Interviewer: Which surface of RNA polymerase subunit sigma-24 does this 85-residue minibinder cover?

Designer: A mostly helical one, where leucines and alanines form a greasy patch bordered by arginines. The binder lays its third helix along it. All the structures and outcomes here are computed, not measured.

Interviewer: The target sequence is: MADSQIEAQIPGLRRYARALCAGDAAQADDLVQDCLERALSRWASWRGESELRLWLLAILRNLWLDEVRRRGARPDLVDVDDCPDSLAVPPSQGQALVLRDLAGALGRLAPEQREVLVLVGLEGLSYAQVAQVTGTPMGTVMSRLKRGRDRLAQLMREDGPALRRVK

The starting binder, our first parent, is: SLSEEEAAELLEEMLEIVEEAKKNKKKRKKAFKKLKKIMDEYEDNDDVVFAADLLILVIIIMIPSGKDFFDFMKELEEDEEEEEE

Predicted complex (target, then binder):
């Protein structure tokens, strides 16, 4: 029972983890595996206080933040050129460089801005759902979303000339 | 699985979708929906899904900041109305 309900959520967890990890496929896979193990070990303590999806996203998010804190003294060890498989797109054209620049910009967002931008913009959660997942007030969610979007736009102007701003 | 040539062609298609998003708000909504459909079609290919996610972020940062951004996100949540032409 628990295994089948959790298995149905795996594609969404993989998508979310890949975005949080800014395209690092190995880190994302490890994060999903750790999330599944934690969820199974804590299954008895979750009994419908929130949607299963939101509960799983919160577990994964907390594991990711723990990893960010553990690596926080060495941010320059993870650059775009060293991210294996994060952009497994043919190297044929400037297209791969554009996606690499996008992933790099995402990886340079502050963790709190990145998670909110991904949850709202990519996962489609409401502001209230994000507030629940992250344990932050909804006003903070909205301000982080705006700042994360503005910061990403700034980073793309500095590094990504191919995808220009629209008026 | 996709060949290198097929992956390059799909990426070109997604980039063309993003170029259409530059034209106006209605085209941005349509581009967002098209990228989501590609993600659904290729959901077993993590690289395609991630590329589509990155391009959705490009659409999001195209929006002028402030109220227009929040309005766009709210309209995507509320309304899938059939104003397509």
């Amino acid at each position: 029972m628990a295994d089948s309900q959790i298995e149905a959520q795996i594609p969404g967890l993989r998508r979310y983890a890949r975005a949080l990890c800014a395209g690092d496929a190995a880190q994302a896979d490890d994060l999903v595996q750790d999330c599944l193990e934690r969820a199974l070990s804590r299954w008895a303590s979750w009994r419908g206080e929130s949607e299963l999806r939101l509960w799983l996203l919160a577990i994964l998010r907390n594991l990711w933040l723990d990893e960010v804190r553990r690596r926080g003294a060495r941010p320059d060890l993870v650059d775009v050129d060293d991210c294996p498989d994060s952009l497994a797109v043919p190297p044929s054209q400037g297209q791969a460089l554009v996606l690499r620049d996008l992933a790099g910009a995402l990886g340079r967002l502050a963790p709190e801005q990145r998670e909110v931008l991904v949850l709202v913009g990519l996962e489609g959660l409401s502001y209230a759902q994000v507030a629940q997942v992250t344990g932050t007030p909804m006003g903070t969610v909205m301000s982080r979303l705006k700042r994360g979007r503005d910061r990403l736009a700034q980073l793309m102007r500095e590094d990504g000339p191919a995808l220009r701003r629209v008026k | 699985s996709l060949s290198e040539e097929e992956a390059a062609e799909l990426l070109e298609e997604m980039l063309e979708i993003v170029e259409e998003a530059k034209k106006n708000k209605k085209k941005r909504k349509k581009a967002f929906k098209k990228l989501k459909k590609i993600m659904d079609e290729y959901e077993d290919n993590d690289d395609v899904v991630f590329a589509a996610d990155l391009l959705i972020l490009v659409i999001i940062i195209m929006i002028p900041s402030g109220k227009d951004f929040f309005d766009f996100m709210k309209e995507l949540e509320e309304d899938e109305e059939e104003e397509e032409e």

Each variant is made from the best design so far, the parent, and compared with it. What happens with D46A and F50K?

Designer: They are predicted to impair binding severely. In the parent, binder D46 forms a salt bridge with target R14, while F50 rests against target R18, A19, A22, G23 and A103. The variant has no reliable placement. Lysine probably suits that largely nonpolar, arginine-edged site poorly, but the salt bridge is removed too.

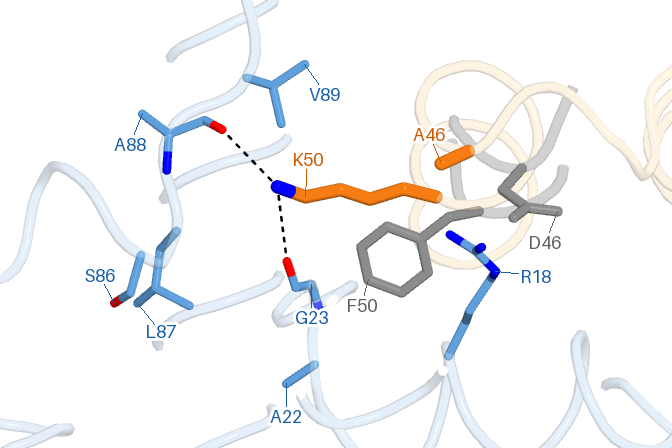
F50K and D46A near target R18, A22 and G23, with old side chains gray, new ones orange and target residues blue. Each close-up shows one of several predicted models, with close polar atoms joined by dashes; the text goes by what most predictions agree on, which may be fewer bonds.

Interviewer: And K22L with D47E?

Designer: The pair is predicted to be harmless, with no gain. On the third helix, glutamate keeps the aspartate's salt bridge to target R18 and also reaches L87. On the first, position 22 trades target V166 for L163. The parent stays.

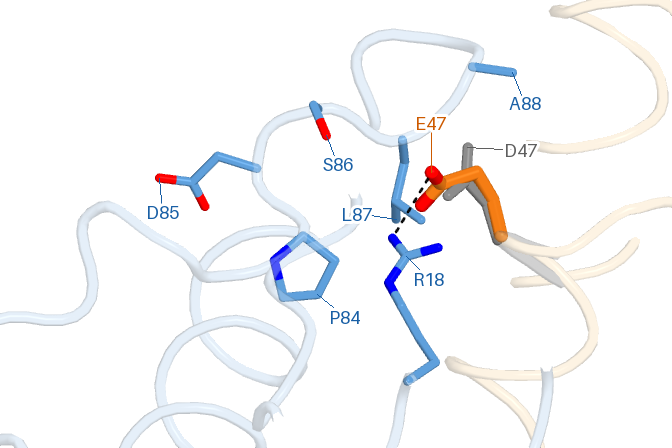
D47E beside target R18 and L87.

Interviewer: What about A8F and M39D?

Designer: The modelled interface is about as good as before, so neither is kept. The phenylalanine on the first helix leans on target Q95, which alanine only grazed. On the second, aspartate loses most of the methionine's contact with target R15, despite its complementary charge.

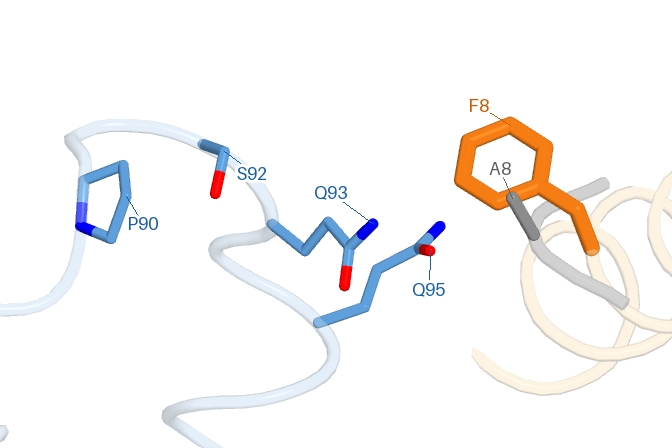
A8F beside target P90 and Q95.

Interviewer: How do A7N and L57A fare?

Designer: They are predicted to destabilize the complex greatly. Binder A7 has no lasting target contact, whereas L57 sits among target L106, L117, L122 and L152. No dependable pose emerges, and I suspect alanine leaves that leucine pocket underfilled.

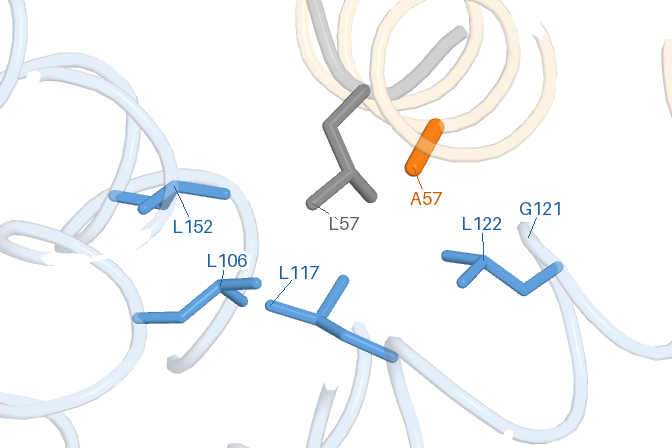
L57A among target L106, L117, L122 and L152.

Interviewer: Suppose we combine M39W, F50I and A51Y.

Designer: That is a far poorer predicted binder. Tryptophan still meets target R15 and tyrosine still meets L99, but isoleucine retains only R18 of the phenylalanine's partners. The binder shifts, D46 replaces D47 in pairing with target R18, and K36 loses its hydrogen bond to the target's L122 backbone. The lost ring or the added bulk could be responsible.

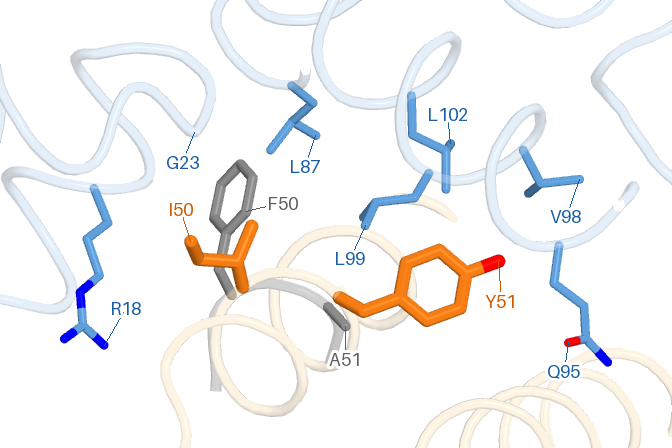
F50I and A51Y near target R18 and L99.

Interviewer: What do I56F and S65D do?

Designer: The modelled interface deteriorates. Phenylalanine touches target L122 as isoleucine did. In the loop after the third helix, serine only brushed target R149; aspartate forms a salt bridge with K146 but lies near the negative D150. Binder D53 gains a bridge to target R15, and K36 again loses its hydrogen bond. New salt bridges evidently do not guarantee a gain.

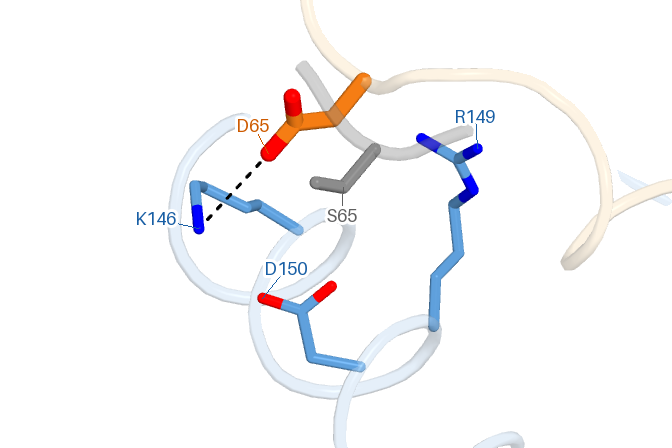
S65D near target K146, R149 and D150.

Interviewer: And F50L together with L54F?

Designer: These are predicted to be very harmful, leaving the binder's position uncertain. The parent's L54, a helical turn from F50, nestles against target L99, L102 and A103. Moving the ring along the helix may both empty one site and crowd the next.

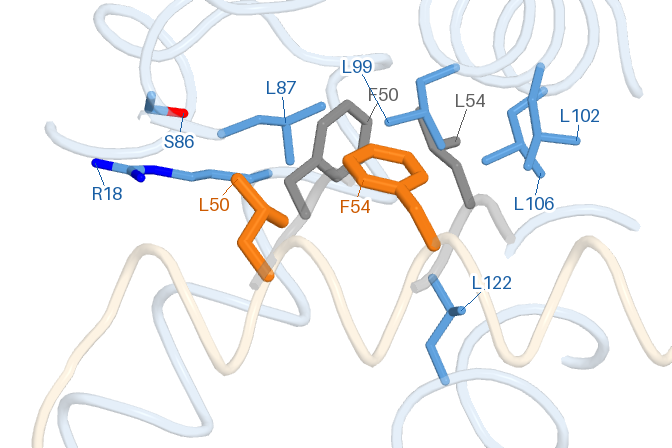
L54F and F50L near target R18, L99 and L102.

Interviewer: What of K22I, F50S and D53E?

Designer: Binding is predicted to suffer badly, and there is no trustworthy pose to inspect. Serine is probably too small and polar to replace F50. However, binder D53, which lies against target R15 and L122, also changes, as does K22 beside target V166.

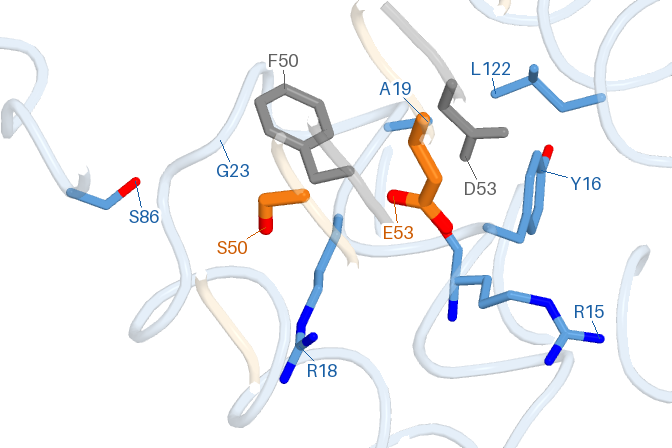
F50S and D53E near target R15, R18 and L122.

Interviewer: Where do L11V and G66E lead?

Designer: They are predicted to improve binding. Valine keeps the leucine's contacts with target Q95 and L99. On the fourth helix, glycine hardly reached target R149, but glutamate forms a salt bridge with it and lies along K146. That charge match is a plausible source of the gain, though the mutations are not separated. Binder K36 now sits near the like-charged target R15, yet this variant becomes the parent.

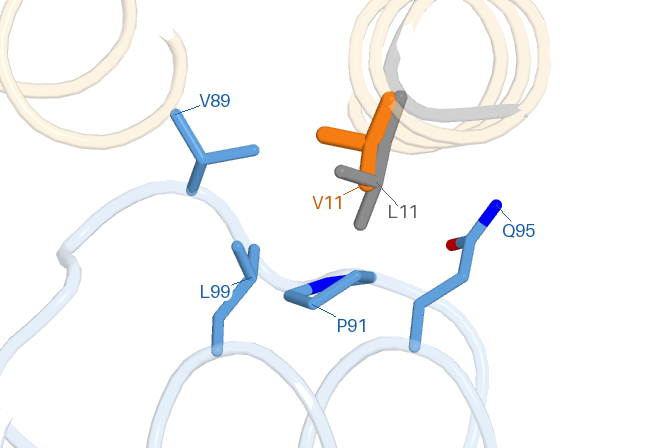
L11V beside target Q95 and L99.

Interviewer: How about I61W and P64D on that parent?

Designer: The modelled interface deteriorates sharply. Isoleucine fits against target R149, L152 and A153, while tryptophan meets M156 and V166 instead. Position 64 only skims R149 either way. Binder F50, L54 and L57 each lose contact elsewhere, suggesting that the large ring may unseat the helix.

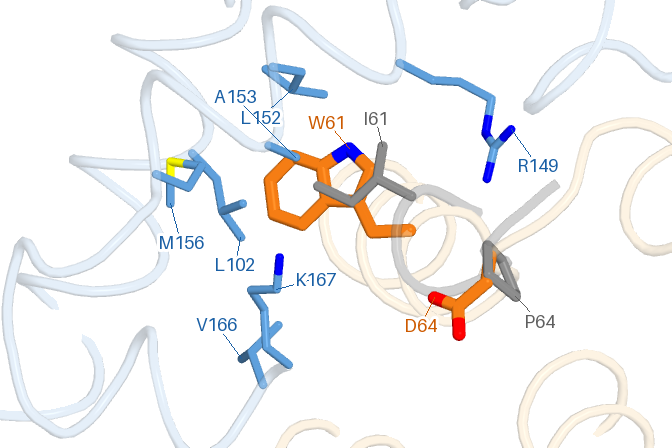
I61W and P64D near target R149, L152, M156 and V166.

Interviewer: What comes of E12D, V49I and F50L?

Designer: This variant is a poorer predicted binder. D12 preserves the hydrogen bond to target Q95, and I49 the contact with R15. Leucine at 50 keeps target R18, G23 and L87 but gives up A19, A22 and A103, and binder L54 loses target L99. Leucine seems to cover less of the site than the flat ring does.

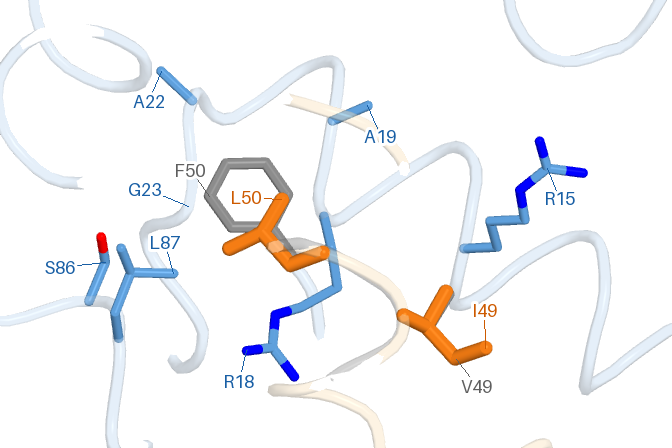
F50L and V49I near target R15, R18 and A19.

Interviewer: And A7S, A51R and D53E?

Designer: Together they are predicted to destabilize the complex markedly. Serine drops the contact that A7 makes with target V89 in this parent. Arginine brings a charge against the greasy target L99. Glutamate at 53 keeps L122 but leaves R15 and approaches the target's negative E123. Either misplaced charge could be costly.

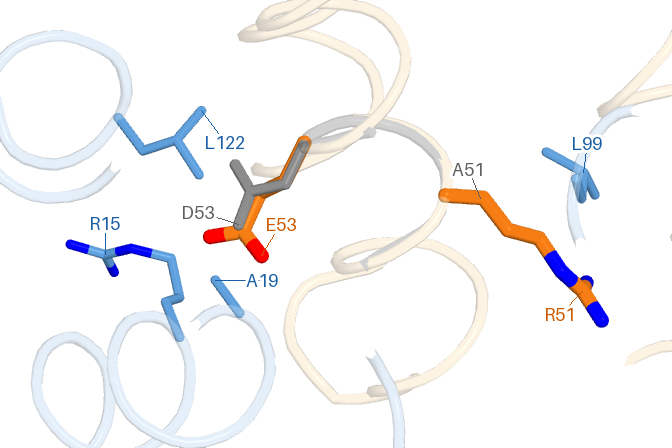
D53E and A51R near target R15, L99 and L122.

Interviewer: What is the result of A7V, R28V and P64E?

Designer: They are predicted to impair binding. Position 7 loses target V89, and binder F50 loses target A19. Position 28 stays off the target, and glutamate at 64 barely reaches R149. These contacts explain little, though replacing proline might loosen the loop.

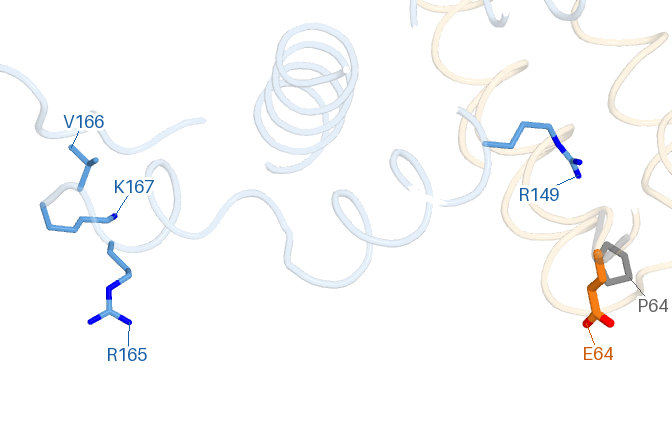
P64E near target R149.

Interviewer: How do A7F, I60L and E77K turn out?

Designer: The modelled interface improves. Position 7 moves from target V89 to L99, laying an aromatic ring on the greasy patch. Leucine at 60 keeps both the contact with target G121 and the backbone hydrogen bond to R149, and K77 just grazes G124. Binder I61 gains target M156, while L55 loses L99 and K36 loses its hydrogen bond. No single mutation can be credited, and all three pass into the new parent.

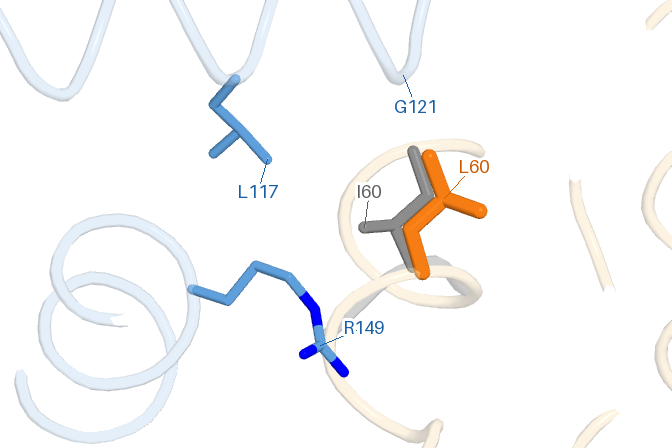
I60L beside target G121 and R149.

Interviewer: What about F32Y, L57F and F69L?

Designer: The result is a much poorer predicted binder. On the second helix, tyrosine turns a faint touch into a hydrogen bond with the target's G121 backbone. F57 keeps the leucine pocket and adds target V118. On the fourth helix, L69 holds target L145 and R149 but loses V120, and binder M73 loses target G121. Crowding at 57 and thinner coverage at 69 may both contribute.

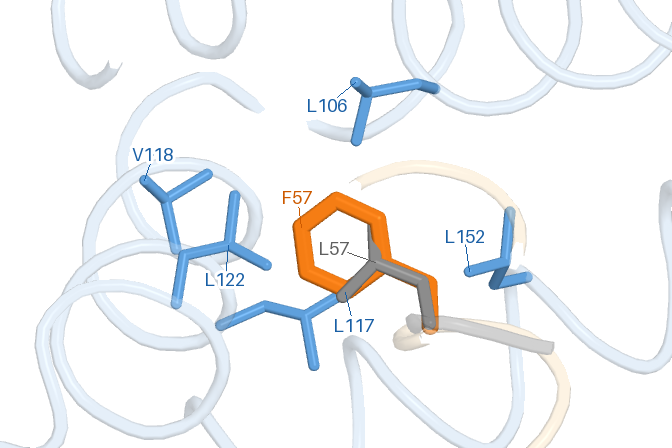
L57F among target L106, L117, V118, L122 and L152.

Interviewer: And L57F with L60I and I61T?

Designer: That combination is predicted to be highly harmful. F57 again adds target V118, and isoleucine at 60 keeps the leucine's interactions while also lying against R149. Threonine at 61 retains target L152 and A153 but loses R149 and M156; it is probably too short and polar there.

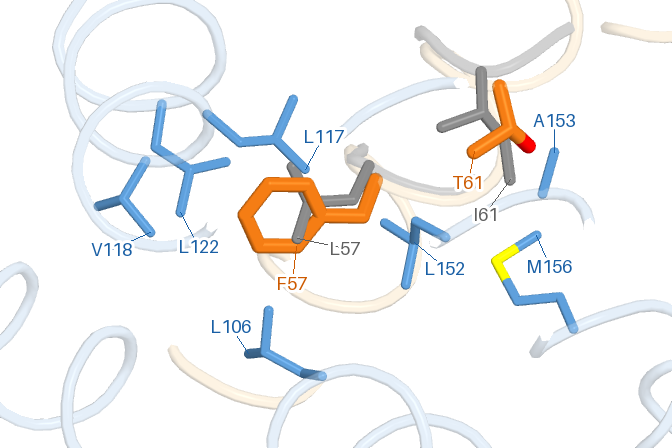
L57F and I61T near target V118, L152, A153 and M156.

Interviewer: What happens with K22L, F50M and F69Y?

Designer: They are predicted to impair binding greatly. In this parent, K22 hydrogen-bonds to the target's R165 backbone and touches V166 and K167, all of which leucine abandons. Methionine at 50 keeps only target R18, while Y69 preserves its contacts. Binder F7 also loses target L99, and D53 its salt bridge with R15. K22L appeared harmless in an earlier pairing, so I mainly suspect F50M.

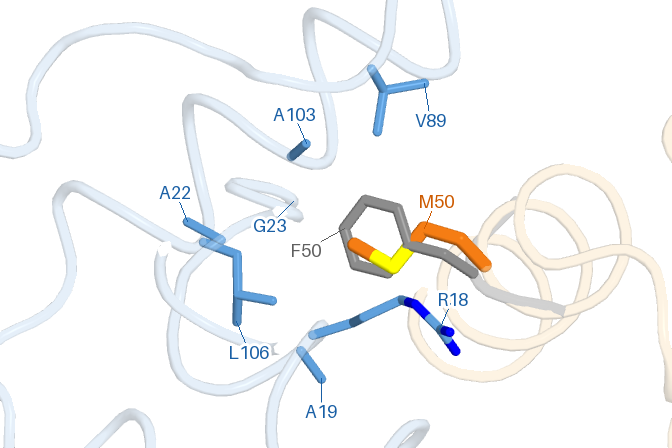
F50M near target R18, A19, A22 and A103.

Interviewer: And F32Y with L57F?

Designer: The modelled interface deteriorates. Y32 again bonds to the target's G121 backbone, F57 reaches V118, and binder M73 gains target V120. The extra contacts don't explain the decline, though the ring may fit the pocket awkwardly. The loss is smaller than with F69L included, which argues for keeping F69.

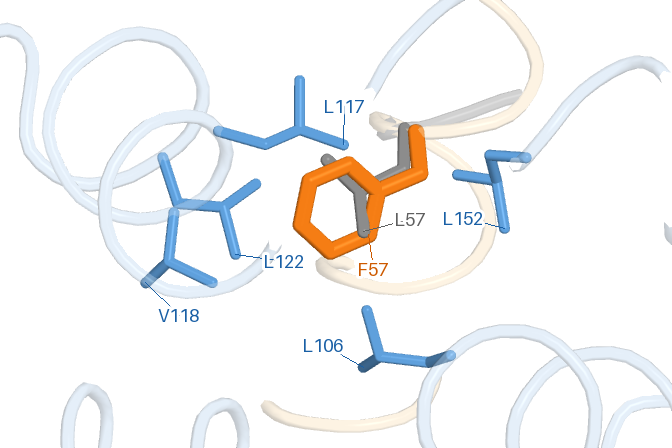
L57F beside target L117, V118 and L122.

Interviewer: Which design comes out best overall?

Designer: The one carrying A7F, L11V, I60L, G66E and E77K, a better predicted binder than the start, with a confidently modelled interface.

Its sequence is: SLSEEEFAELVEEMLEIVEEAKKNKKKRKKAFKKLKKIMDEYEDNDDVVFAADLLILVILIMIPSEKDFFDFMKELKEDEEEEEE

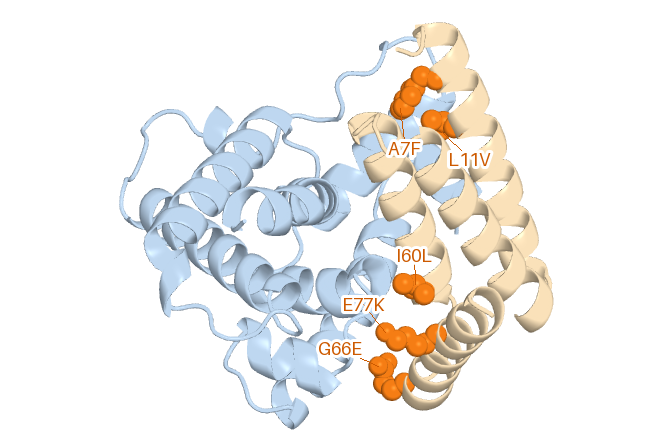
The final complex, with the target pale blue, the binder pale orange and changed side chains as orange spheres.

Interviewer: So what does this target want from a binder?

Designer: The predictions favor a closely fitted hydrophobic face on the third helix: phenylalanine at 50 over target A19, A22 and A103, leucine at 54 against L102, leucine at 57 in the leucine pocket, and isoleucine at 61 against L152 and M156. Every variant altering these positions does worse, although always with other mutations present. Flanking them, binder F69 covers target V120 and L145, and F7 and V11 cover L99.

Around that face, the predictions favor acidic side chains facing arginines: binder D46 with target R14, D47 or E47 with R18, D53 with R15, and E66 with R149. They disfavor variants that replace the ring at 50, resize 57 or 61, put a charge at 51, or lengthen D53 toward target E123. An added contact is no reason to disturb the fit of the central helix.